Fitting an antibody to the mixed surface of TusA

A surface that mixes oily side chains with charged ones poses a chemical problem: a binder has to cover the first kind without stranding the second away from water. Our site on the bacterial sulfurtransferase TusA is such a surface, made of helices and adjoining loops.

The target sequence: MADQTLDTKGMNCPLPILKAKKALRSVPTGGTLEVLATDPGAVKDFAAFCRQTGNELLESNEHGGVYSFLIKHTA

The starting antibody Fv: VH: QVQLVQSGAEVKKPGSSVKVSCKASGGSSTYGVISWVRQAPGQGLEYLGVISYFSLYAKYNEKFKGRVTITADKSTSTAYMELSSLRSEDTAVYYCARSDNDEDDDWTYGAYWGQGTMVTVSS VL: DVVMTQSPLSLPVTLGQPASISCRSSQSLVDSDGDNQLYWFQQRPGQSPRRLIYKASNRASGVPDRFSGSGSGTDFTLKISRVEAEDVGVYYCMQSPPNPFTFGQGTKLEIK

Co-folded model of the target and the binder:
Amino acid sequence: MADQTLDTKGMNCPLPILKAKKALRSVPTGGTLEVLATDPGAVKDFAAFCRQTGNELLESNEHGGVYSFLIKHTA
Amino acid sequence: QVQLVQSGAEVKKPGSSVKVSCKASGGSSTYGVISWVRQAPGQGLEYLGVISYFSLYAKYNEKFKGRVTITADKSTSTAYMELSSLRSEDTAVYYCARSDNDEDDDWTYGAYWGQGTMVTVSS
Amino acid sequence: DVVMTQSPLSLPVTLGQPASISCRSSQSLVDSDGDNQLYWFQQRPGQSPRRLIYKASNRASGVPDRFSGSGSGTDFTLKISRVEAEDVGVYYCMQSPPNPFTFGQGTKLEIK
């Protein structure tokens, strides 16, 4: 179970990333954030986001046009 | 201080292409985006598209349907907008605009703007 | 496309007096977090646009406190409490995130 779920369905670049950045502040170190999105660009955005911030991208899945990302707050 | 410096004015013939550059200096833009907006003489503002510096994913105003290509080079902090199949109606000042710095809490569109690039399309 | 309608399109104001500009969107601008994705920009004669207000009511850094934004949903207002000579220019509202981003027609503010 993620410690927090952030729903960004219907939002376009760059809002999912920016809201995820803000949401991670309330997730303790070692905790997890789940992000939901419908923008196909989110796949590349969250991969780059995690790489650049030092947070861990644990899962990146797609089901029925909804993308889900599980991010571990490590930074 | 963040500065966006655009390439110089251009005069183009109908049917040709133009590529405008926008170089950013200062500030931190890990999550940054560059938007492109134009303004025909005496007219309002019209959005062309946006690109993410960190993923290089671009989105476009569909009104321009394949005539606009937006790219970026992270190593030089430079974004580019190319408009093809130019028409006289494309005569405008073209602006780039960047999002806030990474450390800001209140990320928004259009925090910093370039000086504008006049593109004149005439036969 | 979301249609943004500004009024008035021309706004002559006596120096030192208040000014008010309306912006109406063809659909709600409230996102899933409850933020109104509405922005105000100022363009002085011969200059690039400058951000004034973000998310309907938040004043951007370096913007004088005589500028304020209000409204939610589809109806928004930019107010200038006391117009100064430097406020001459065109004011635009803008919406996002629905692609494409769209602007109002602009409101030209002049000192009469």

Every structure here is predicted and every binding outcome inferred from those predictions, with nothing measured. Antibody residues are marked HC (heavy chain) or LC (light chain) and numbered sequentially along each chain. Unmarked residues belong to TusA. Each step is compared with the working design, the best variant so far.

We begin with HC T30S/D105S. HC T30 grazes Q52, and HC D105 forms a salt bridge with R25. The variant's predicted affinity seems about the same as the start's, so neither change is kept. Neither serine holds a steady contact, which suggests that this salt bridge is worth little, as is common for charges exposed to water.

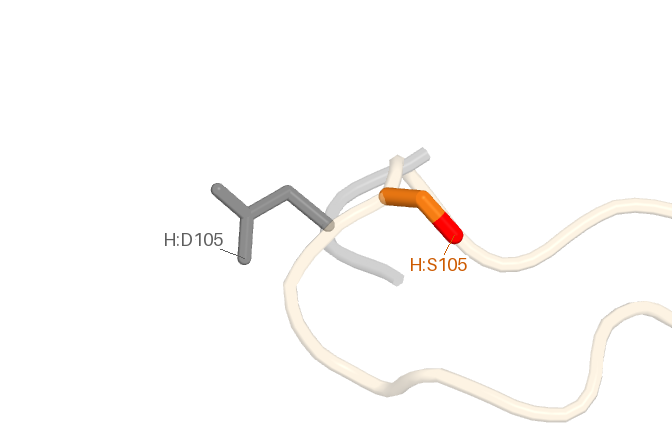
HC D105S, with the old binder laid onto the new pose, the old side chain gray and the new one orange; target residues, blue in close-ups, are too distant to draw here. Throughout, dashed lines are the polar contacts of just the one model drawn; only those that persist from model to model count as bonds in the text.

Next is HC F54L, where the phenylalanine rests against I17, D45 and A48. This variant behaves as an improved binder in the prediction and becomes the working design. Leucine keeps those partners and adds F49, while HC S52 gains a hydrogen bond to D45 and HC Y109 bonds to the backbone of N12 and C13. A smaller, branched side chain probably settles between the helices more easily than a flat ring.

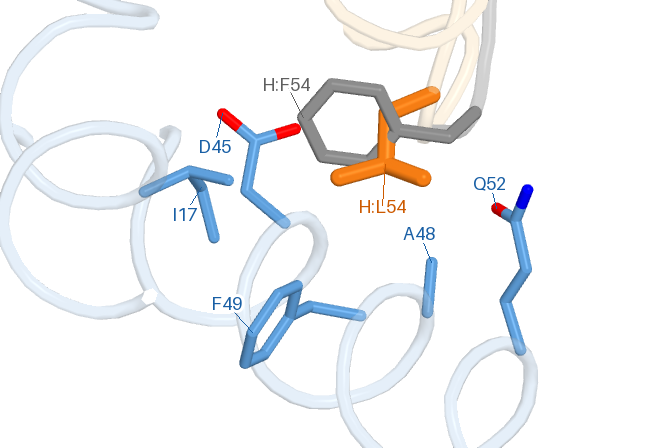
HC F54L with target residues I17, D45, A48, F49 and Q52.

LC S32I replaces a serine that hydrogen-bonds to the backbone of D7 and K9. In modelled binding the variant is essentially no different from the working design, and it is set aside. Isoleucine lies against D7 and M11, so the new packing may offset the lost bonds.

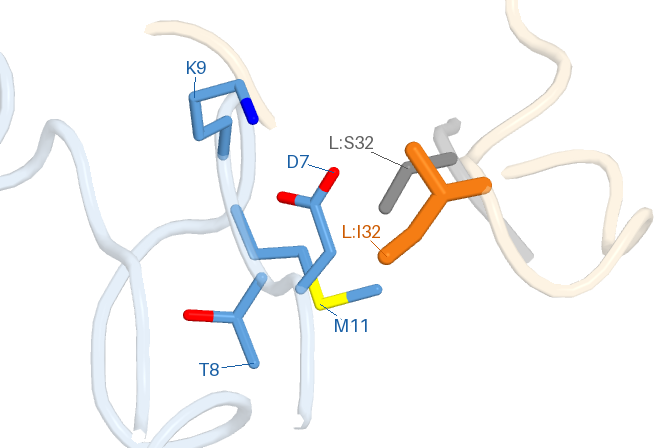
LC S32I beside target residues D7, T8, K9 and M11.

HC L54D puts an acid in place of the leucine touching I17, D45, A48 and F49. Checked in silico, it looks like a downgrade, and leucine stays. Aspartate still touches F49 and forms a salt bridge with K21, but leaves I17, D45 and A48. The new charge pair apparently cannot repay the lost nonpolar packing.

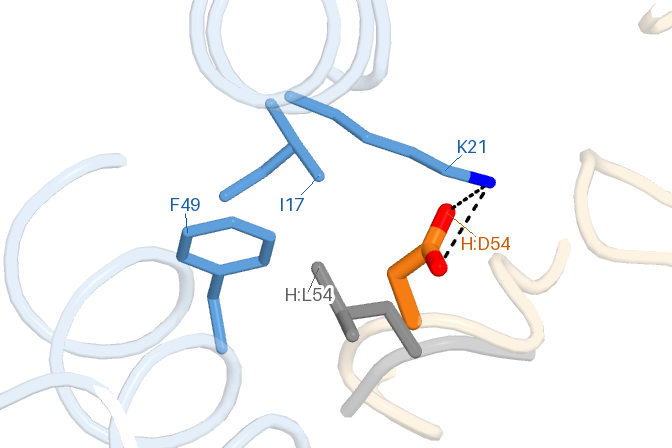
HC L54D with target residues I17, K21 and F49, the old binder overlaid on the new pose.

LC P98H changes a proline that has no lasting contact with TusA. The change improves predicted affinity and is carried forward. Histidine only brushes N12, so the contacts do not explain the gain.

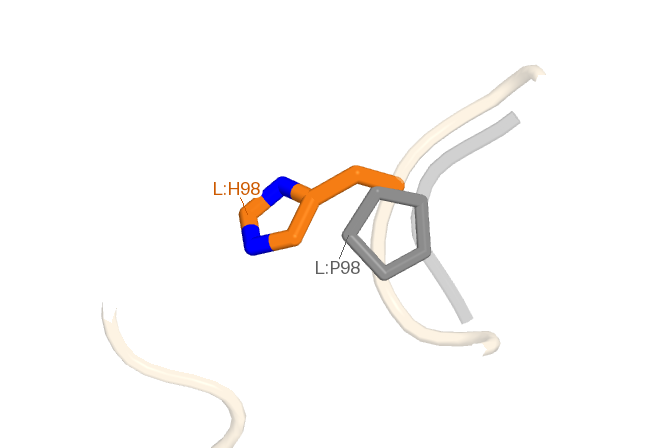
LC P98H, with no target residue near enough to draw.

HC T30Y/Y57L alters the threonine grazing Q52 and a tyrosine that covers P40, G41 and K44. Computed binding is far weaker than that of the working design, and the pair is dropped. HC Y30 finds no steady partner, HC L57 sits against K44 and A48, and HC Y31 loses I17, L18 and F49. Lost aromatic packing is a plausible cause, though neither change can be blamed alone.

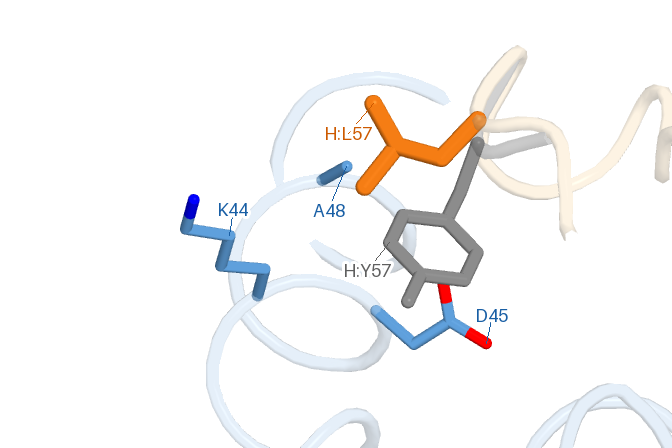
HC Y57L with target residues K44, D45 and A48, the old binder overlaid on the new pose.

LC S32R returns to the serine bonded to the backbone of D7 and K9. Predicted affinity appears unchanged, so the working design stands. Arginine forms a salt bridge with D7 and keeps a bond to the K9 backbone, but also brings its positive charge near that lysine. Attraction and repulsion may roughly cancel.

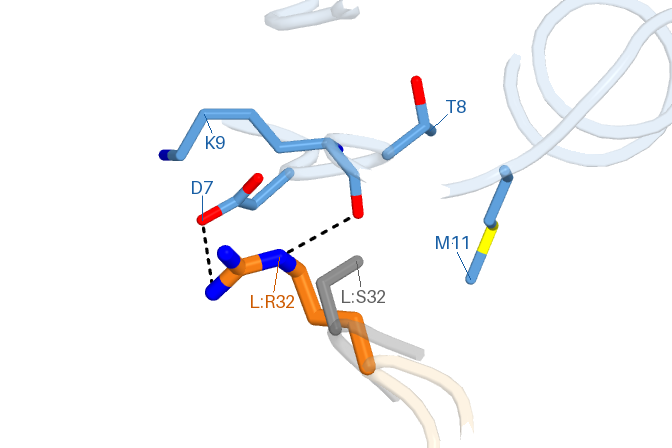
LC S32R beside target residues D7, T8, K9 and M11.

HC W107S removes a large ring that lies on P14, L15 and L18. The variant is modelled as an improved binder and becomes the working design. Serine makes no steady contact, but its neighbor HC T108 now meets P14 and L15. The tryptophan may have been crowding the loop, keeping a smaller residue from a better fit.

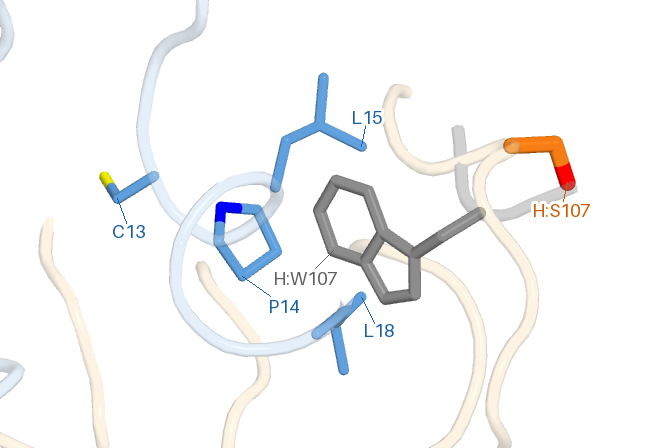
HC W107S with target residues C13, P14, L15 and L18.

LC D33Y replaces an aspartate that touches M11 and forms a salt bridge with K19. The variant is predicted to bind much like the working design and is not kept. Tyrosine spreads over L6, M11 and K19, apparently trading the charge pair for packing of similar value.

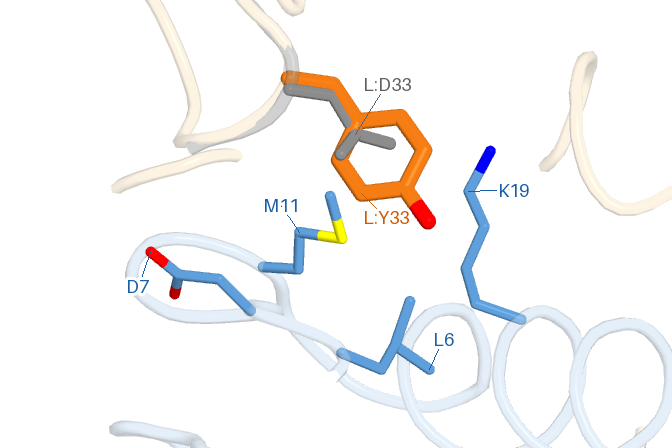
LC D33Y with target residues L6, D7, M11 and K19.

LC S32I/P97K changes both the serine bonded to the backbone of D7 and K9 and a proline that skims G10 and N12. In silico this looks like an upgrade, and both changes are kept. Isoleucine rests on D7, lysine still only skims G10 and N12, and LC N99 gains a hydrogen bond to N12. That bond also appeared with LC S32R without benefit, so the contacts offer no clear explanation. LC S32I alone was neutral in an earlier background, which hints at the lysine or the combination, but LC P97K is untested by itself.

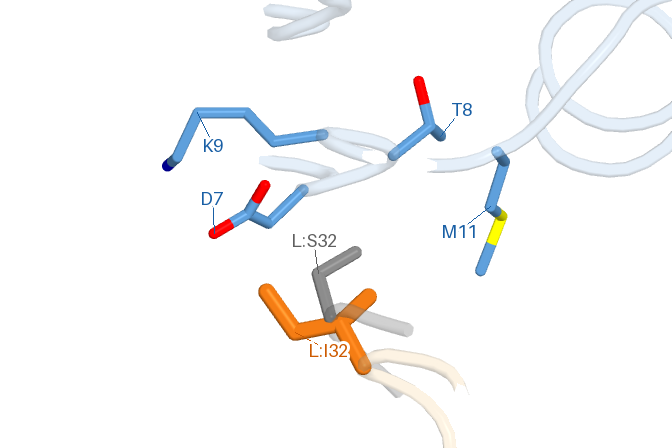
LC S32I, from the paired change, with target residues D7, T8, K9 and M11.

HC D105W replaces an aspartate that by now touches L18 and forms a salt bridge with K22. The change greatly weakens predicted affinity and is discarded. Tryptophan still meets L18, but the whole antibody shifts, and HC Y31 loses I17 and F49. Since serine was tolerated here in the first step, bulk is a likelier culprit than the missing charge.

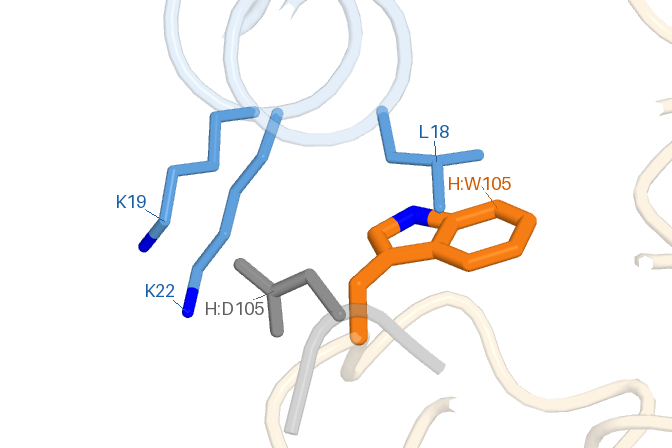
HC D105W with target residues L18, K19 and K22.

The next step combines HC S55T/LC D31S. HC S55 sits against K44 and hydrogen-bonds to D45, while LC D31 has only a glancing contact with M11. Modelled binding is weaker than that of the working design, so both are reverted. Threonine touches I17, D45 and A48 without the hydrogen bond, and LC S31 remains marginal. The pose moves, again pulling HC Y31 off I17 and F49. The added methyl group may disturb a snug polar site, although this step cannot separate the changes.

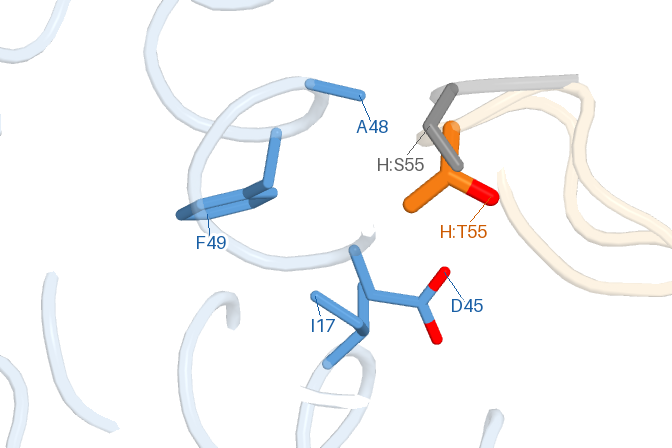
HC S55T with target residues I17, D45, A48 and F49, the old binder overlaid on the new pose.

LC N99T swaps out the asparagine hydrogen-bonded to N12. Computed affinity seems about the same, and asparagine stays. Threonine hardly reaches N12, which again suggests that this bond contributes little.

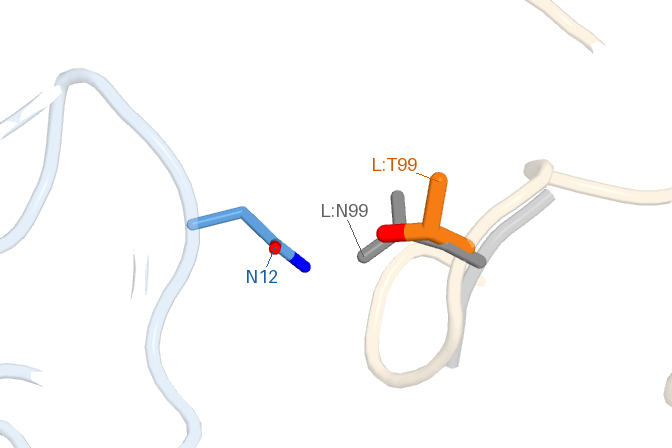
LC N99T beside target residue N12.

HC D104E lengthens an acid in faint contact with L18. In the prediction the variant behaves as an equivalent binder, and it is not adopted. Glutamate has no steady partner, and neighboring HC D105 loses both L18 and its salt bridge with K22. Those contacts therefore look dispensable.

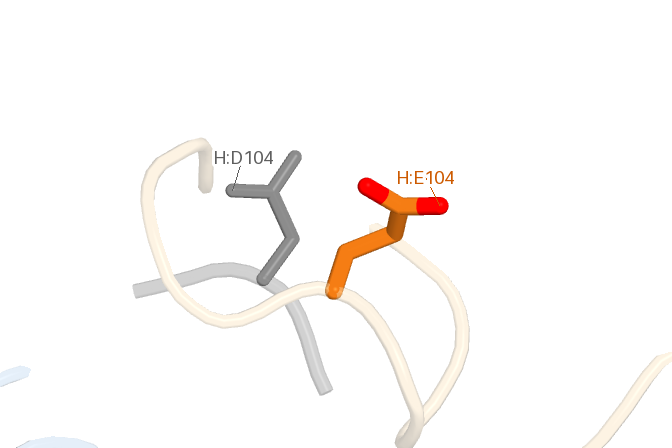
HC D104E, with no target residue near enough to draw.

HC Y31F removes the hydroxyl from a tyrosine lying across I17, L18, K21 and F49. Expected binding is on par with the working design, which is retained. Phenylalanine keeps I17, K21 and F49 and exchanges L18 for Q52 and T53, so the ring probably matters more than the hydroxyl.

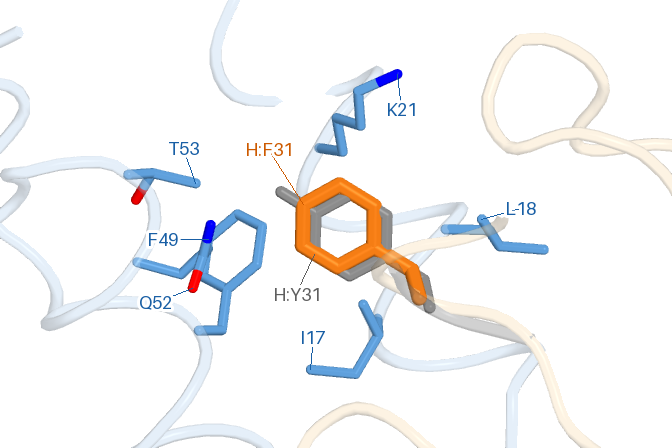
HC Y31F with target residues I17, L18, K21, F49, Q52 and T53.

The best design of the series carries HC F54L/W107S and LC S32I/P97K/P98H. It is predicted to bind far better than the start, with a confidently modelled interface.

Its sequence: VH: QVQLVQSGAEVKKPGSSVKVSCKASGGSSTYGVISWVRQAPGQGLEYLGVISYLSLYAKYNEKFKGRVTITADKSTSTAYMELSSLRSEDTAVYYCARSDNDEDDDSTYGAYWGQGTMVTVSS VL: DVVMTQSPLSLPVTLGQPASISCRSSQSLVDIDGDNQLYWFQQRPGQSPRRLIYKASNRASGVPDRFSGSGSGTDFTLKISRVEAEDVGVYYCMQSKHNPFTFGQGTKLEIK

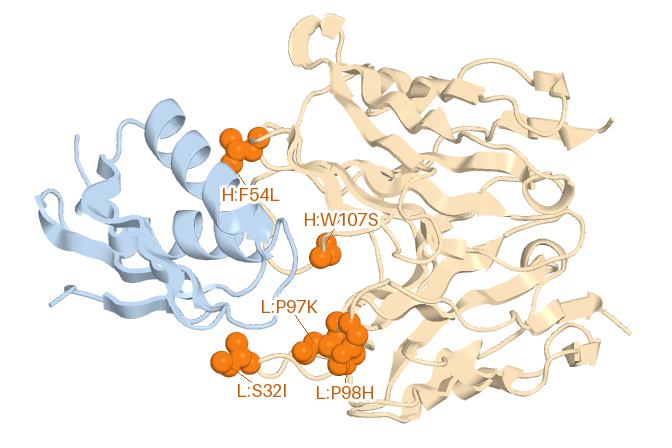
The whole final complex, with TusA pale blue, the antibody pale orange and side chains that differ from the start as orange spheres.

The predictions favor nonpolar cover for the helical patch around I17 and F49: an aromatic ring at HC 31, and leucine at HC 54 in preference to phenylalanine or aspartate. Every variant with weaker predicted binding loses the contact between HC Y31 and F49. Beside that patch, the favored design offers D45 small hydrogen-bonding side chains at HC S52 and HC S55, covers P40 and G41 with HC Y57, and pairs HC K59 with D39, though none of these is tested alone.

Around P14, the predictions prefer a small residue at HC 107, leaving HC T108 and HC Y109 to do the packing. The light chain is more permissive, accepting polar or nonpolar contacts at LC 32 and LC 33, and the best design replaces the prolines at LC 97 and LC 98, for a benefit the contacts leave unexplained. The things to avoid are an acid at HC 54, tryptophan's bulk at HC 105 or HC 107, and giving up the fit against I17 and F49 for a salt bridge.